A binder to this face of the ribosome maturation factor RimM, from a Tissierellia bacterium, has to deal with mixed chemistry. Exposed hydrophobic side chains on strands and loops lie next to acidic residues, while a neighboring patch combines lysines with a tyrosine. The design must cover the nonpolar surface without stranding the charges around it. Every structure and outcome here is computed, with no measured affinity behind it.

Target sequence: MIAIGKLVKAVGLKGEIKLYPYSPEPSCYEGCQVFIDGAGYTLDQFRQHKGMGFMKLAGYETIEDIEHLIDQEVFMQRDDITLEEDEYLITELIGTSVVTEDGEKLGLIQDVLSHGGNDILVVQGQEEILIPMVAEFVTDIDLTTGIIVVRLIEGLR

Starting binder: GESIREELRELIRERVRALFRLMAEFRETRKKMAESDDDEELDKKYKKIEKEIRKVQPELFALYIALLNQ

Backbone model:
């Protein structure tokens, strides 16, 4: 189960719900199954506006129908998320260890910047380090062991 | 030589500081937008910060590549 965001308030009178998404591009799509407090729902409509999501759940048409869902997180099954061969879910990268090719521990991934060009890893150790997520700098990603290997770059921070 | 590498490092440090500042502002703006309804001031701030991040990110990447190739 992958958390995609949090429902923050009702919008209008017809059961639309505002989502605070955890990623700039949420993995949900119209017709997908979402899970809220362990219950499954079909996502009937989804739109984004100014960094927020707006959801309609099939069969839920009034404020009363959805008010109990406010402040709940929204989940999807991992298998319902299609990734390209070289893609990763940001939520799966958070907390992994980053080491140099020589075995020096740089820290843990605290965040991933995804608002332009290539993704950038925000690594928190003794200091904060920004590492572009490209083959020139990231030489290995092993989510099974939770280790990412990077090429040490002079001038970090 | 080393003069060029140090100049690149300083440019990188400037962009890194700018990105951390922008990300912090962006996060705060998004939190306020989550709780608000159609706030024109927040909308303008959100768009401005997003545009600045989209500008600085590729600049930083290009500087890293330039330093790596020195």
């Amino acid at each position: 189960m992958i958390a995609i965001g949090k429902l923050v308030k009702a919008v209008g009178l017809k059961g639309e719900i505002k989502l605070y998404p955890y990623s700039p591009e949420p993995s949900c799509y119209e017709g997908c199954q979402v899970f809220i407090d362990g219950a499954g729902y079909t996502l009937d409509q989804f739109r984004q506006h100014k960094g927020m999501g707006f959801m309609k759940l099939a069969g839920y048409e009034t404020i009363e129908d959805i008010e109990h869902l406010i402040d709940q997180e929204v989940f999807m099954q991992r298998d319902d998320i299609t990734l390209e061969e070289d893609e990763y879910l940001i939520t799966e990268l958070i907390g992994t260890s980053v080491v140099t090719e020589d075995g020096e521990k740089l820290g843990l991934i605290q965040d991933v910047l995804s608002h332009g060009g290539n993704d950038i890893l925000v690594v928190q150790g003794q200091e904060e380090i920004l590492i572009p997520m490209v083959a020139e700098f990231v030489t290995d990603i092993d989510l099974t062991t939770g280790i990412i290997v990077v090429r040490l770059i002079e001038g970090l921070r | 030589g080393e003069s060029i590498r140090e100049e690149l490092r300083e440019l990188i440090r400037e962009r890194v500081r700018a990105l951390f500042r922008l990300m912090a502002e962006f996060r705060e703006t998004r939190k306020k937008m989550a709780e608000s309804d159609d706030d024109e001031e927040l909308d303008k701030k959100y768009k401005k910060i997003e545009k600045e991040i989209r500008k600085v990110q590729p600049e930083l990447f290009a500087l890293y590549i330039a330093l790596l190739n020195q």

The binder has 70 residues and two helices. Its first helix lays Val16, Leu19, Phe20 and Met23 against the target's Leu113, Val122 and Leu130, then runs on toward the target's Tyr20 and Lys18. The second brings Phe61, Tyr64, Ile65 and Leu68 to the region around the target's Phe137. Each round makes substitutions in the binder and compares the result with the baseline, the best design so far.

Round 1 evaluates Gln57Glu for its effect on binding, and the predicted call is neutral. The glutamine hydrogen-bonds to the backbone of the target's Gly116 and Asn118 and rests against Gly116 and Ile120. Glutamate, which lacks the amide donor, instead touches the target's His115, while binder Phe26 loses that contact. The original hydrogen bonds seem dispensable here, and the baseline stays.

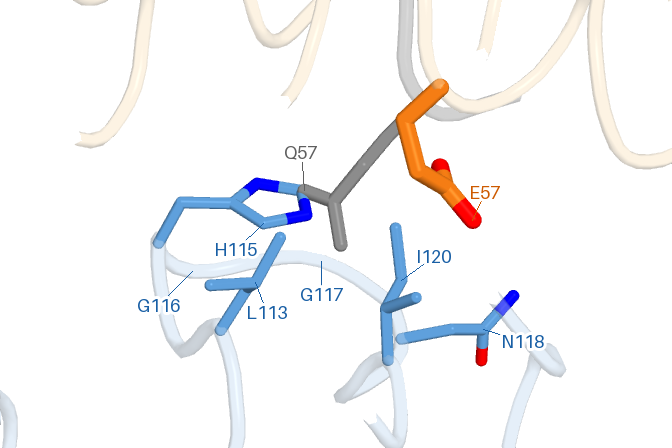
Gln57Glu near the target's His115, Gly116, Asn118 and Ile120, with the old side chain gray, the new one orange and target residues blue, as in all close-ups. Here and below, any dashes link polar atoms that lie close in one sampled model; a bond that most other predictions lack is treated as absent in the text.

In round 2, Leu19Asp/Phe20Lys/Tyr46Glu leaves the binder neither more nor less potent in the model. Asp19 gives up the leucine's packing on the target's Leu130, and Glu46 gives up the tyrosine's on the target's Lys50. Lys20 loses the phenylalanine's contact with target Val122 but still lies along Leu130 and forms a salt bridge with Glu128. That ion pair may offset the lost packing, though the effects cannot be separated. The set is not kept.

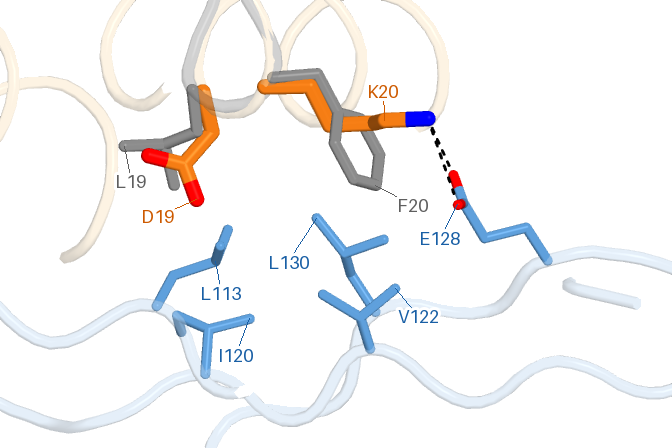
Phe20Lys and Leu19Asp beside the target's Leu113, Ile120, Val122, Glu128 and Leu130.

In round 3, Tyr46Arg appears to boost predicted binding, and it enters the baseline. The tyrosine lay against the target's Lys50, whereas the arginine only grazes Lys50 and Gly51. The gain is probably indirect. Binder Asp43 loses its salt bridge to that lysine, but binder Glu40 forms one, and binder Asp38 now contacts the lysine and hydrogen-bonds to the target's His49.

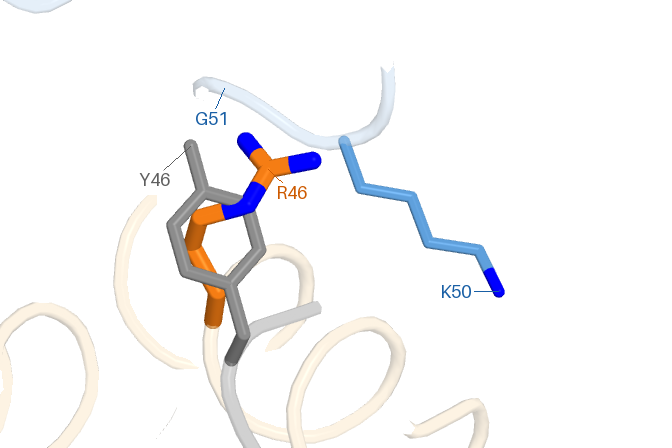
Tyr46Arg with the target's Lys50 and Gly51.

Round 4 tests Leu68Asp, and the computed verdict is strongly favorable. The leucine was by now only brushing the target's Arg151 and Ile153, and the aspartate has no persistent contact, so local interactions do not explain the gain. The binder does shift: its Val16 reaches the target's Pro132, its Leu19 moves from Leu130 to Ile120, and its Arg13 hydrogen-bonds to the backbone of target Gly155. Removing a poorly buried hydrophobic group may favor this seating. Asp68 is carried forward.

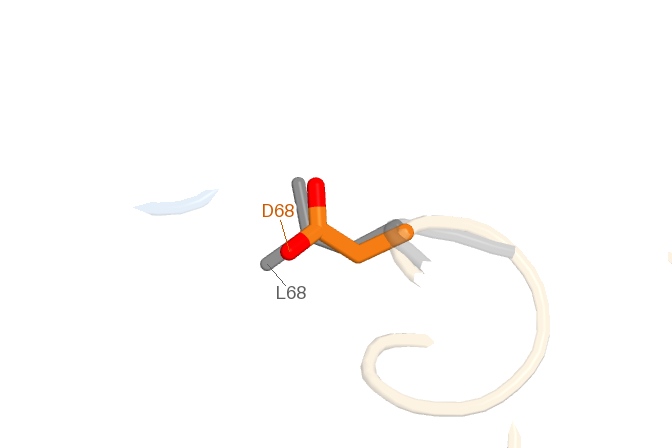
Leu68Asp, with the earlier binder superposed on the variant's pose and no target residue near enough to draw.

In round 5, Leu60Phe renders the binder less potent by prediction, and it is dropped. The leucine has no lasting contact, while the phenylalanine reaches the target's Pro132 and Phe137. However, binder Tyr64 loses its packing on Pro132 and Val134, gaining a hydrogen bond to the backbone of target Glu136. The new ring seems to compete for surface that the tyrosine already covers well.

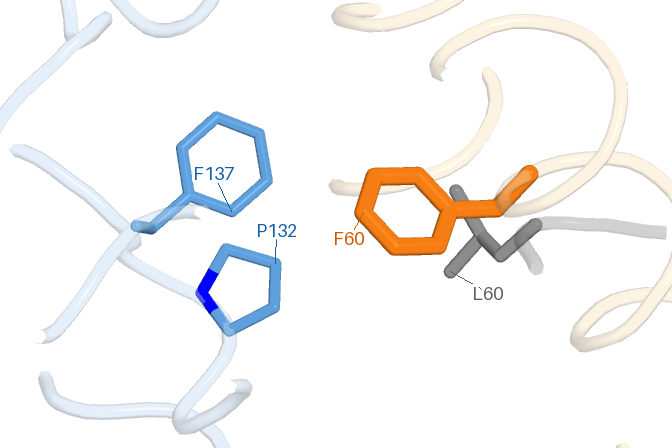
Leu60Phe next to the target's Pro132 and Phe137.

Round 6 brings Met23Arg, which appears to compromise modelled binding severely. Methionine fits among the target's Leu113, His115, Asn118 and Ile120. Arginine keeps Leu113, touches Val122 and forms salt bridges with the target's Asp111 and Glu128, but the pose shifts and binder Val16, Leu19 and Phe20 each lose hydrophobic packing. Attractive as the ion pairs look, they apparently cannot pay for that disruption. Methionine stays.

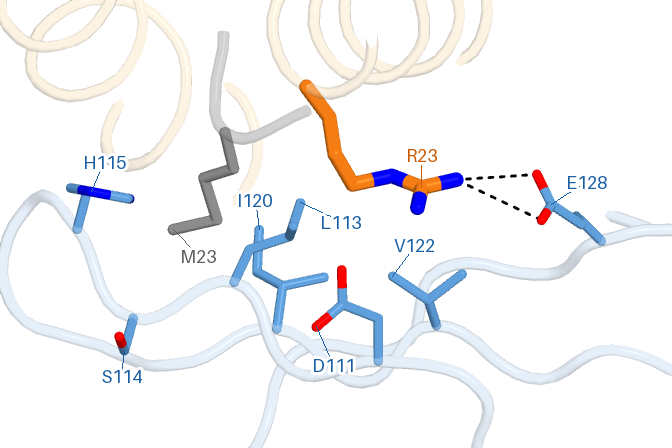
Met23Arg among the target's Asp111, Leu113, His115, Ile120, Val122 and Glu128.

Round 7 assesses Asp43Tyr, and the prediction is unfavorable. Both side chains lie against the target's Lys50, although tyrosine offers it no complementary charge. Binder Arg30 and Arg46 gain hydrogen bonds to the target backbone, while binder Phe20 loses the target's Ile120. These changes give no clear reason for the decline, and the baseline is unchanged.

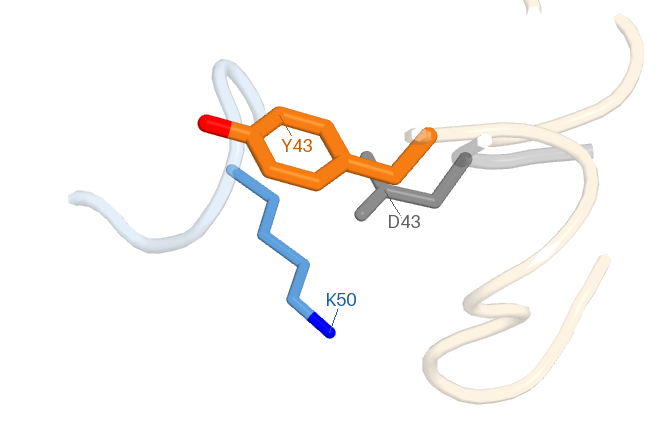
Asp43Tyr against the target's Lys50.

In round 8, Tyr64Asp makes the binder much less potent in the calculation and is discarded. The tyrosine spans the target's Pro132, Val134, Glu136 and Phe137, a mostly nonpolar surface well suited to a broad ring. Aspartate retains only Glu136, placing one carboxylate next to another. Lost packing and charge repulsion probably both contribute.

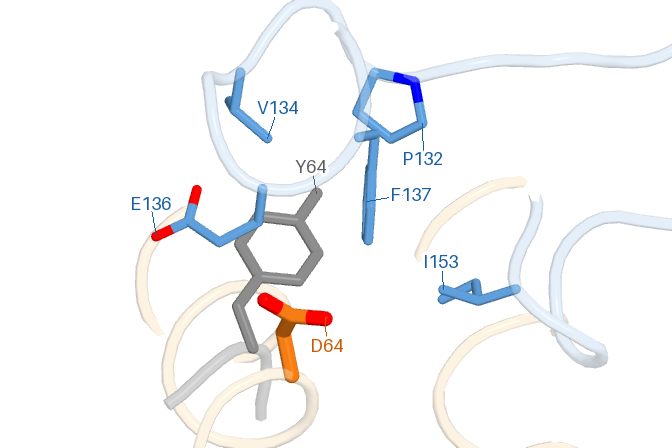
Tyr64Asp with the target's Pro132, Val134, Glu136, Phe137 and Ile153.

In round 9, Arg9Pro/Leu19Gln/Asp43Tyr appears to improve computed binding, and all three substitutions join the baseline. Pro9 has less contact with the target's Gly155 than the arginine did, Gln19 keeps the leucine's contact with Ile120, and Tyr43 stays on Lys50. Elsewhere, binder Arg13, Met23 and Leu67 gain packing on the target's Leu156, Ser114 and Phe137, respectively, while some hydrogen bonds to the target backbone disappear. Asp43Tyr alone was unfavorable, so either its partners outweigh it or its effect depends on them. No single substitution can take the credit.

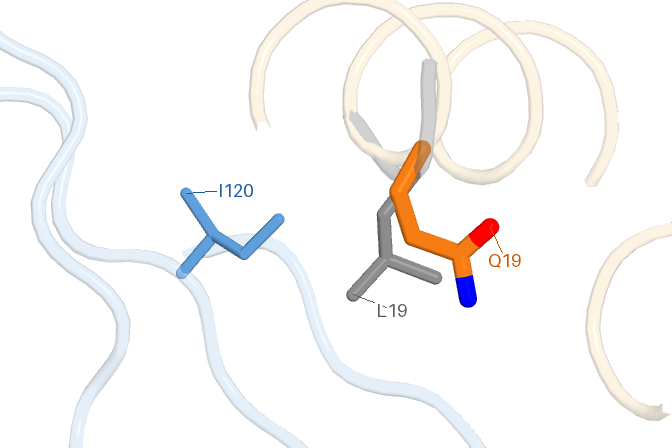
Leu19Gln beside the target's Ile120.

Round 10 examines Phe20Leu, and the predicted effect is strongly unfavorable, so it is not kept. The phenylalanine now bridges the target's Leu113, Ile120, Val122 and Leu130, whereas leucine reaches only Leu130. The pose shifts, and binder Arg13 and Val16 lose packing as well. In this seating, hydrophobicity seems insufficient without the ring's reach. Lysine was tolerated here in round 2, but that was in an earlier pose, with other substitutions and a salt bridge to help.

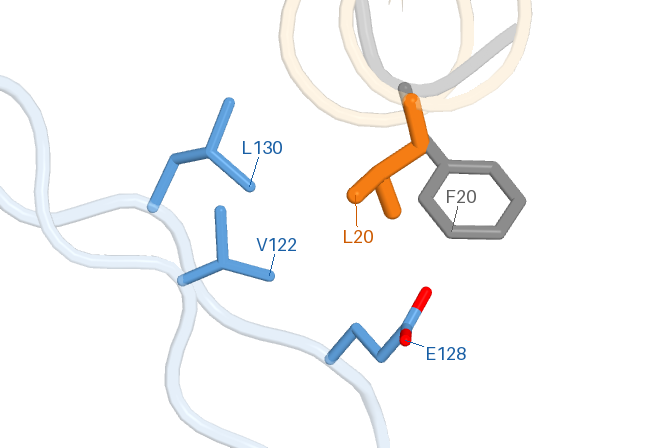
Phe20Leu near the target's Val122, Glu128 and Leu130, with the earlier binder superposed on the variant's pose.

In round 11, Val16Ser is expected to render the binder far less potent, and valine remains. Its branched nonpolar side chain sits on the target's Pro132, while the smaller, polar serine only skims Leu130 and Leu156. Binder Arg13 also loses packing on the target's Gly155 and Leu156, and binder Phe20 on Ile120. This small contact may steady a whole stretch of the first helix.

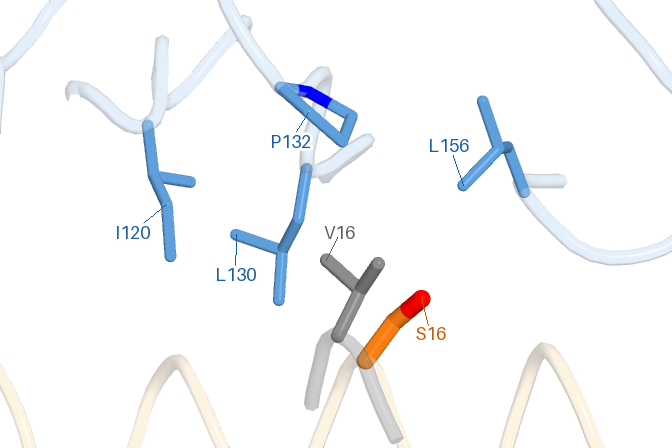
Val16Ser with the target's Ile120, Leu130, Pro132 and Leu156.

In round 12, Met23Arg/Arg30Phe/Ile53Met appears to undermine predicted binding badly and is set aside. Arg23 keeps the target's Leu113 but loses Ser114 and Ile120. Phe30 spreads over the target's Tyr20, Pro21, Gly51 and Met52, at the cost of the arginine's hydrogen bond to the Pro21 backbone. Met53 touches the target's His115 just as isoleucine did. The pose shifts, and binder Val16 again leaves Pro132. Given round 6, Met23Arg could account for the loss, which leaves the other two unresolved.

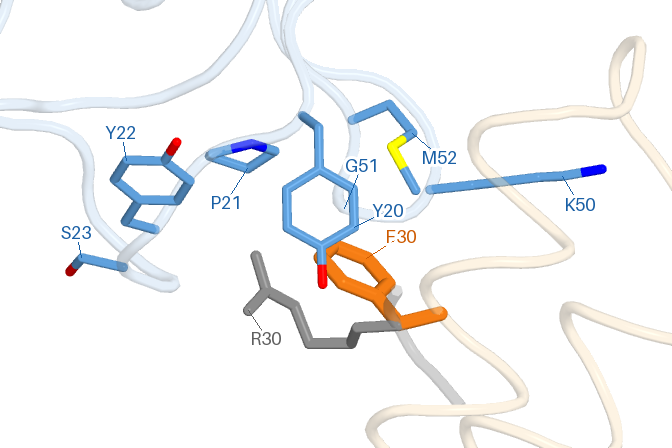
Arg30Phe among the target's Tyr20, Pro21, Gly51 and Met52.

Round 13 evaluates Phe26Glu/Gln57Met/Leu60Phe, and the modelled call is unfavorable. Glu26 preserves the phenylalanine's contact with the target's His115, Met57 has a weaker touch on Asn118 than glutamine, and Phe60 again reaches Pro132 and Phe137. Binder Arg13 and Phe20 lose some packing. Leu60Phe is a plausible contributor, since it was unfavorable alone, but the blame cannot be divided. The baseline holds.

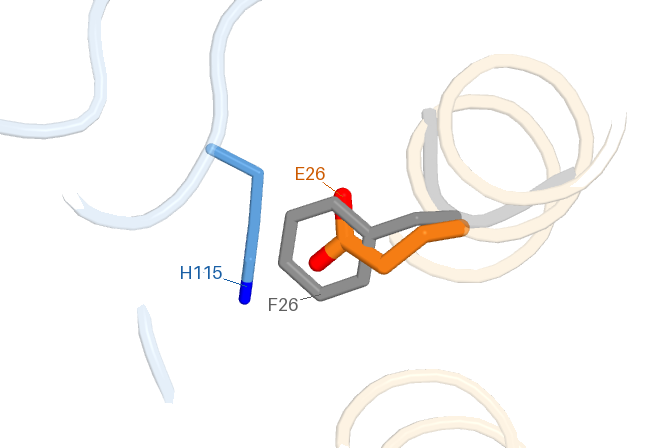
Phe26Glu beside the target's His115.

In round 14, Arg13Ile/Ser36Pro/Tyr64Phe leaves the binder far less potent by prediction, with no reliable placement on the target, and is rejected. In the baseline, Arg13 lies along the target's Gly155, Leu156 and Arg157 and hydrogen-bonds to the Arg157 backbone. Ser36 sits in a loop, just brushing the target's Lys9 and Lys18, and Tyr64 covers the patch around Pro132. Losing the arginine's reach, stiffening the loop or removing the tyrosine's hydroxyl could each matter, but there is no dependable structure to tell us which.

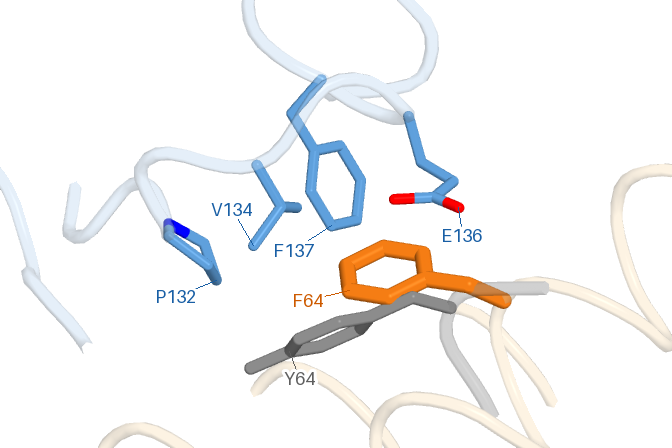
Tyr64Phe near the target's Pro132, Val134, Glu136 and Phe137, with the variant superposed on the baseline's pose.

In round 15, Pro58Gly appears neutral for computed binding. Neither residue maintains contact with the target, and both are poor helix formers. Contacts along the first helix rearrange, with gains near the target's Ile153 and Gly155 and losses at Ser114, Ile120 and Leu130. These may roughly cancel, and the proline stays.

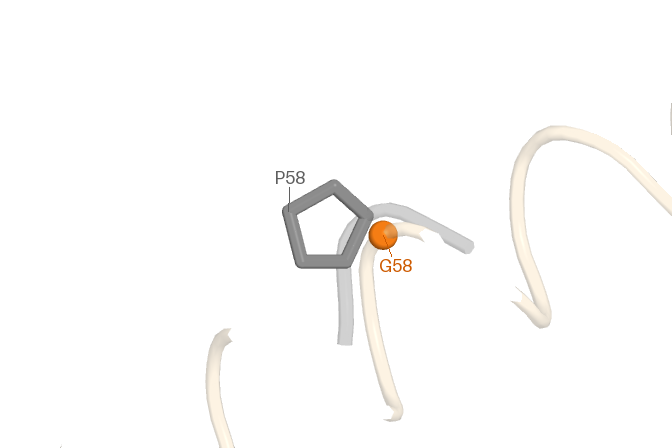
Pro58Gly, with no target residue near enough to draw.

Round 16 tests Ile65Phe, and the predicted verdict is unfavorable. Both side chains only graze the target's Glu136, so the larger ring adds no useful packing. Binder Asp68 loses its contact with the target's Leu152, although a few contacts form elsewhere. The cause is not evident from these small changes, and isoleucine is retained.

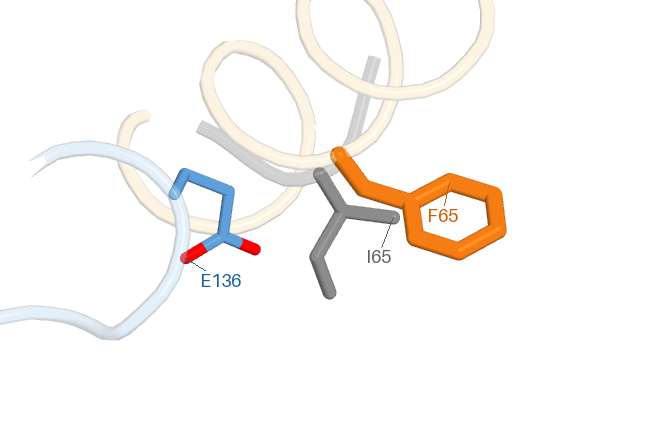
Ile65Phe next to the target's Glu136.

In round 17, Met23Arg, now alone on the updated baseline, renders the binder much less potent in the model. Methionine packs against the target's Leu113, Ser114 and Ile120, whereas the arginine variant cannot be placed with confidence. Together with round 6, this suggests that the position needs an uncharged side chain that fits the nonpolar surface, despite the acids nearby. Met23 is kept.

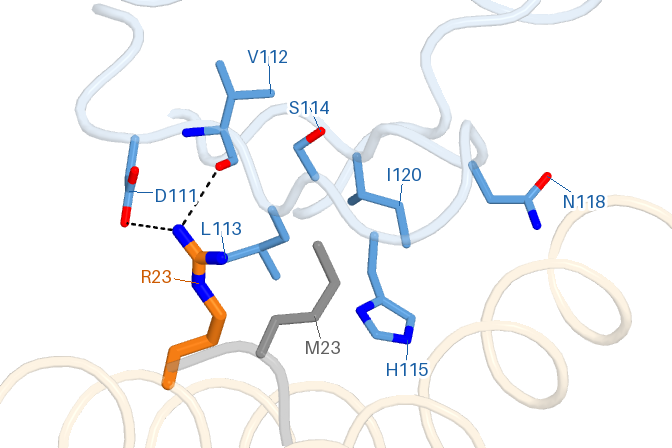
Met23Arg with the target's Asp111, Leu113, Ser114, His115 and Ile120.

In round 18, Gln57Phe/Phe61Tyr/Asp68Glu appears to compromise predicted binding heavily and is not adopted. Phe57 extends from the target's Asn118 onto Pro132 and Val134, and Tyr61, replacing a loosely engaged ring, packs on Val134 and hydrogen-bonds to Glu136. Asp68 has by now acquired a salt bridge with the target's Arg151; Glu68 keeps it but loses contact with Glu136 and Leu152. Meanwhile binder Arg13, Arg17 and Phe20 lose packing. The added bulk on the second helix may unseat the first, though no one substitution is isolated.

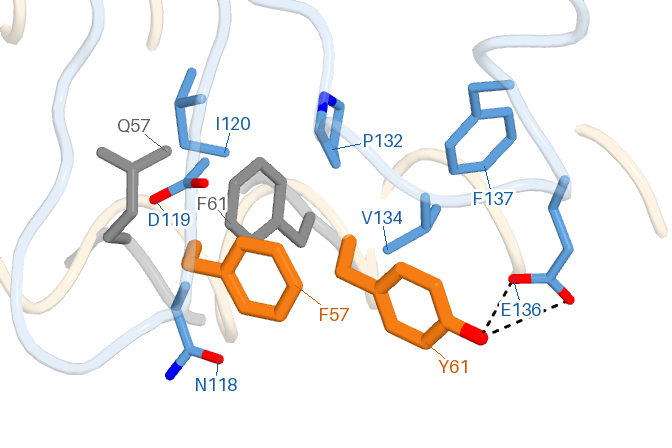
Gln57Phe and Phe61Tyr near the target's Asn118, Pro132, Val134 and Glu136, with the earlier binder superposed on the variant's pose.

Round 19 assesses Asp38Phe, and the computed call is strongly unfavorable. The aspartate, in the binder's connecting loop, forms a salt bridge with the target's Lys50. Phenylalanine cannot replace that ion pair, and the variant has no trustworthy pose. The loop may depend on the charge for anchoring, or on aspartate for its own shape. The baseline stays.

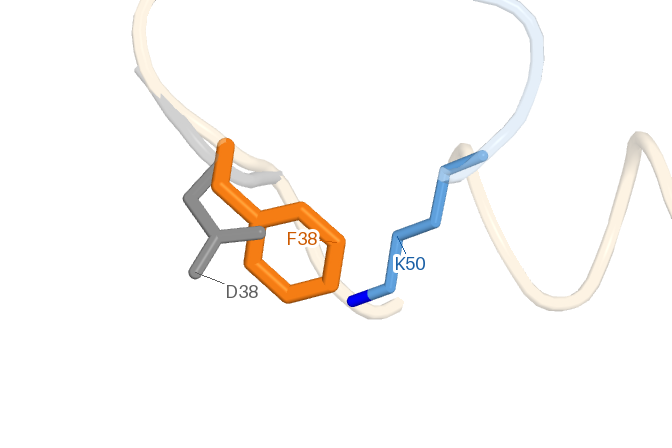
Asp38Phe by the target's Lys50, with the variant superposed on the baseline's pose.

The best design is therefore the one from round 9, carrying Arg9Pro/Leu19Gln/Asp43Tyr/Tyr46Arg/Leu68Asp. It is predicted to bind far better than the starting design, and its interface is modelled with confidence.

Final binder: GESIREELPELIRERVRAQFRLMAEFRETRKKMAESDDDEELYKKRKKIEKEIRKVQPELFALYIALDNQ

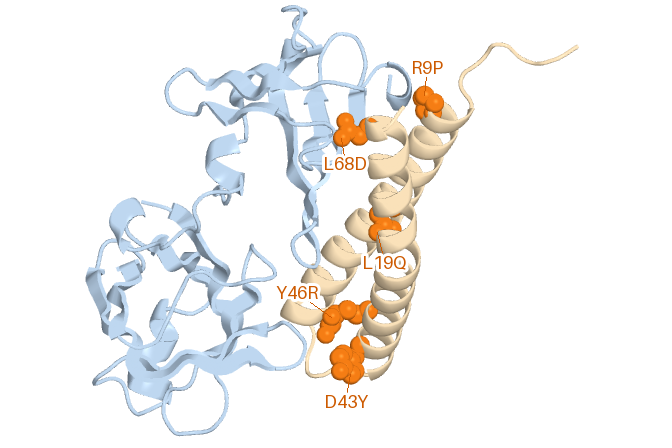
The final complex, with the target pale blue, the binder pale orange and side chains that differ from the start as orange spheres.

The predictions favor a binder that covers RimM's hydrophobic surface with well-fitted side chains. On the first helix, that means a small nonpolar residue such as Val16 on the target's Pro132, the Phe20 ring across Leu113, Ile120, Val122 and Leu130, and a flexible, uncharged Met23 beside it. On the second, it means a broad aromatic residue, Tyr64, over the target's Pro132, Val134 and Phe137.

Around that core, the models favor complementary polar groups. Binder Asp38 pairs with the target's Lys50, and position 68 does better with aspartate than leucine, ultimately pairing with Arg151. Binder Arg13 along the target's C-terminus, Arg27 at Asp111 and Asp37 at Lys9 also contribute contacts, though none was tested alone. Arg46 seems to help indirectly.

In the final pose, the predictions argue against shrinking the side chains at binder positions 16 and 20, putting arginine at 23 or aspartate at 64, and replacing the loop's Asp38 with a hydrophobic ring. They also disfavor extra aromatic bulk at 60 or 65. New contacts seem worthwhile only when the existing hydrophobic core stays seated.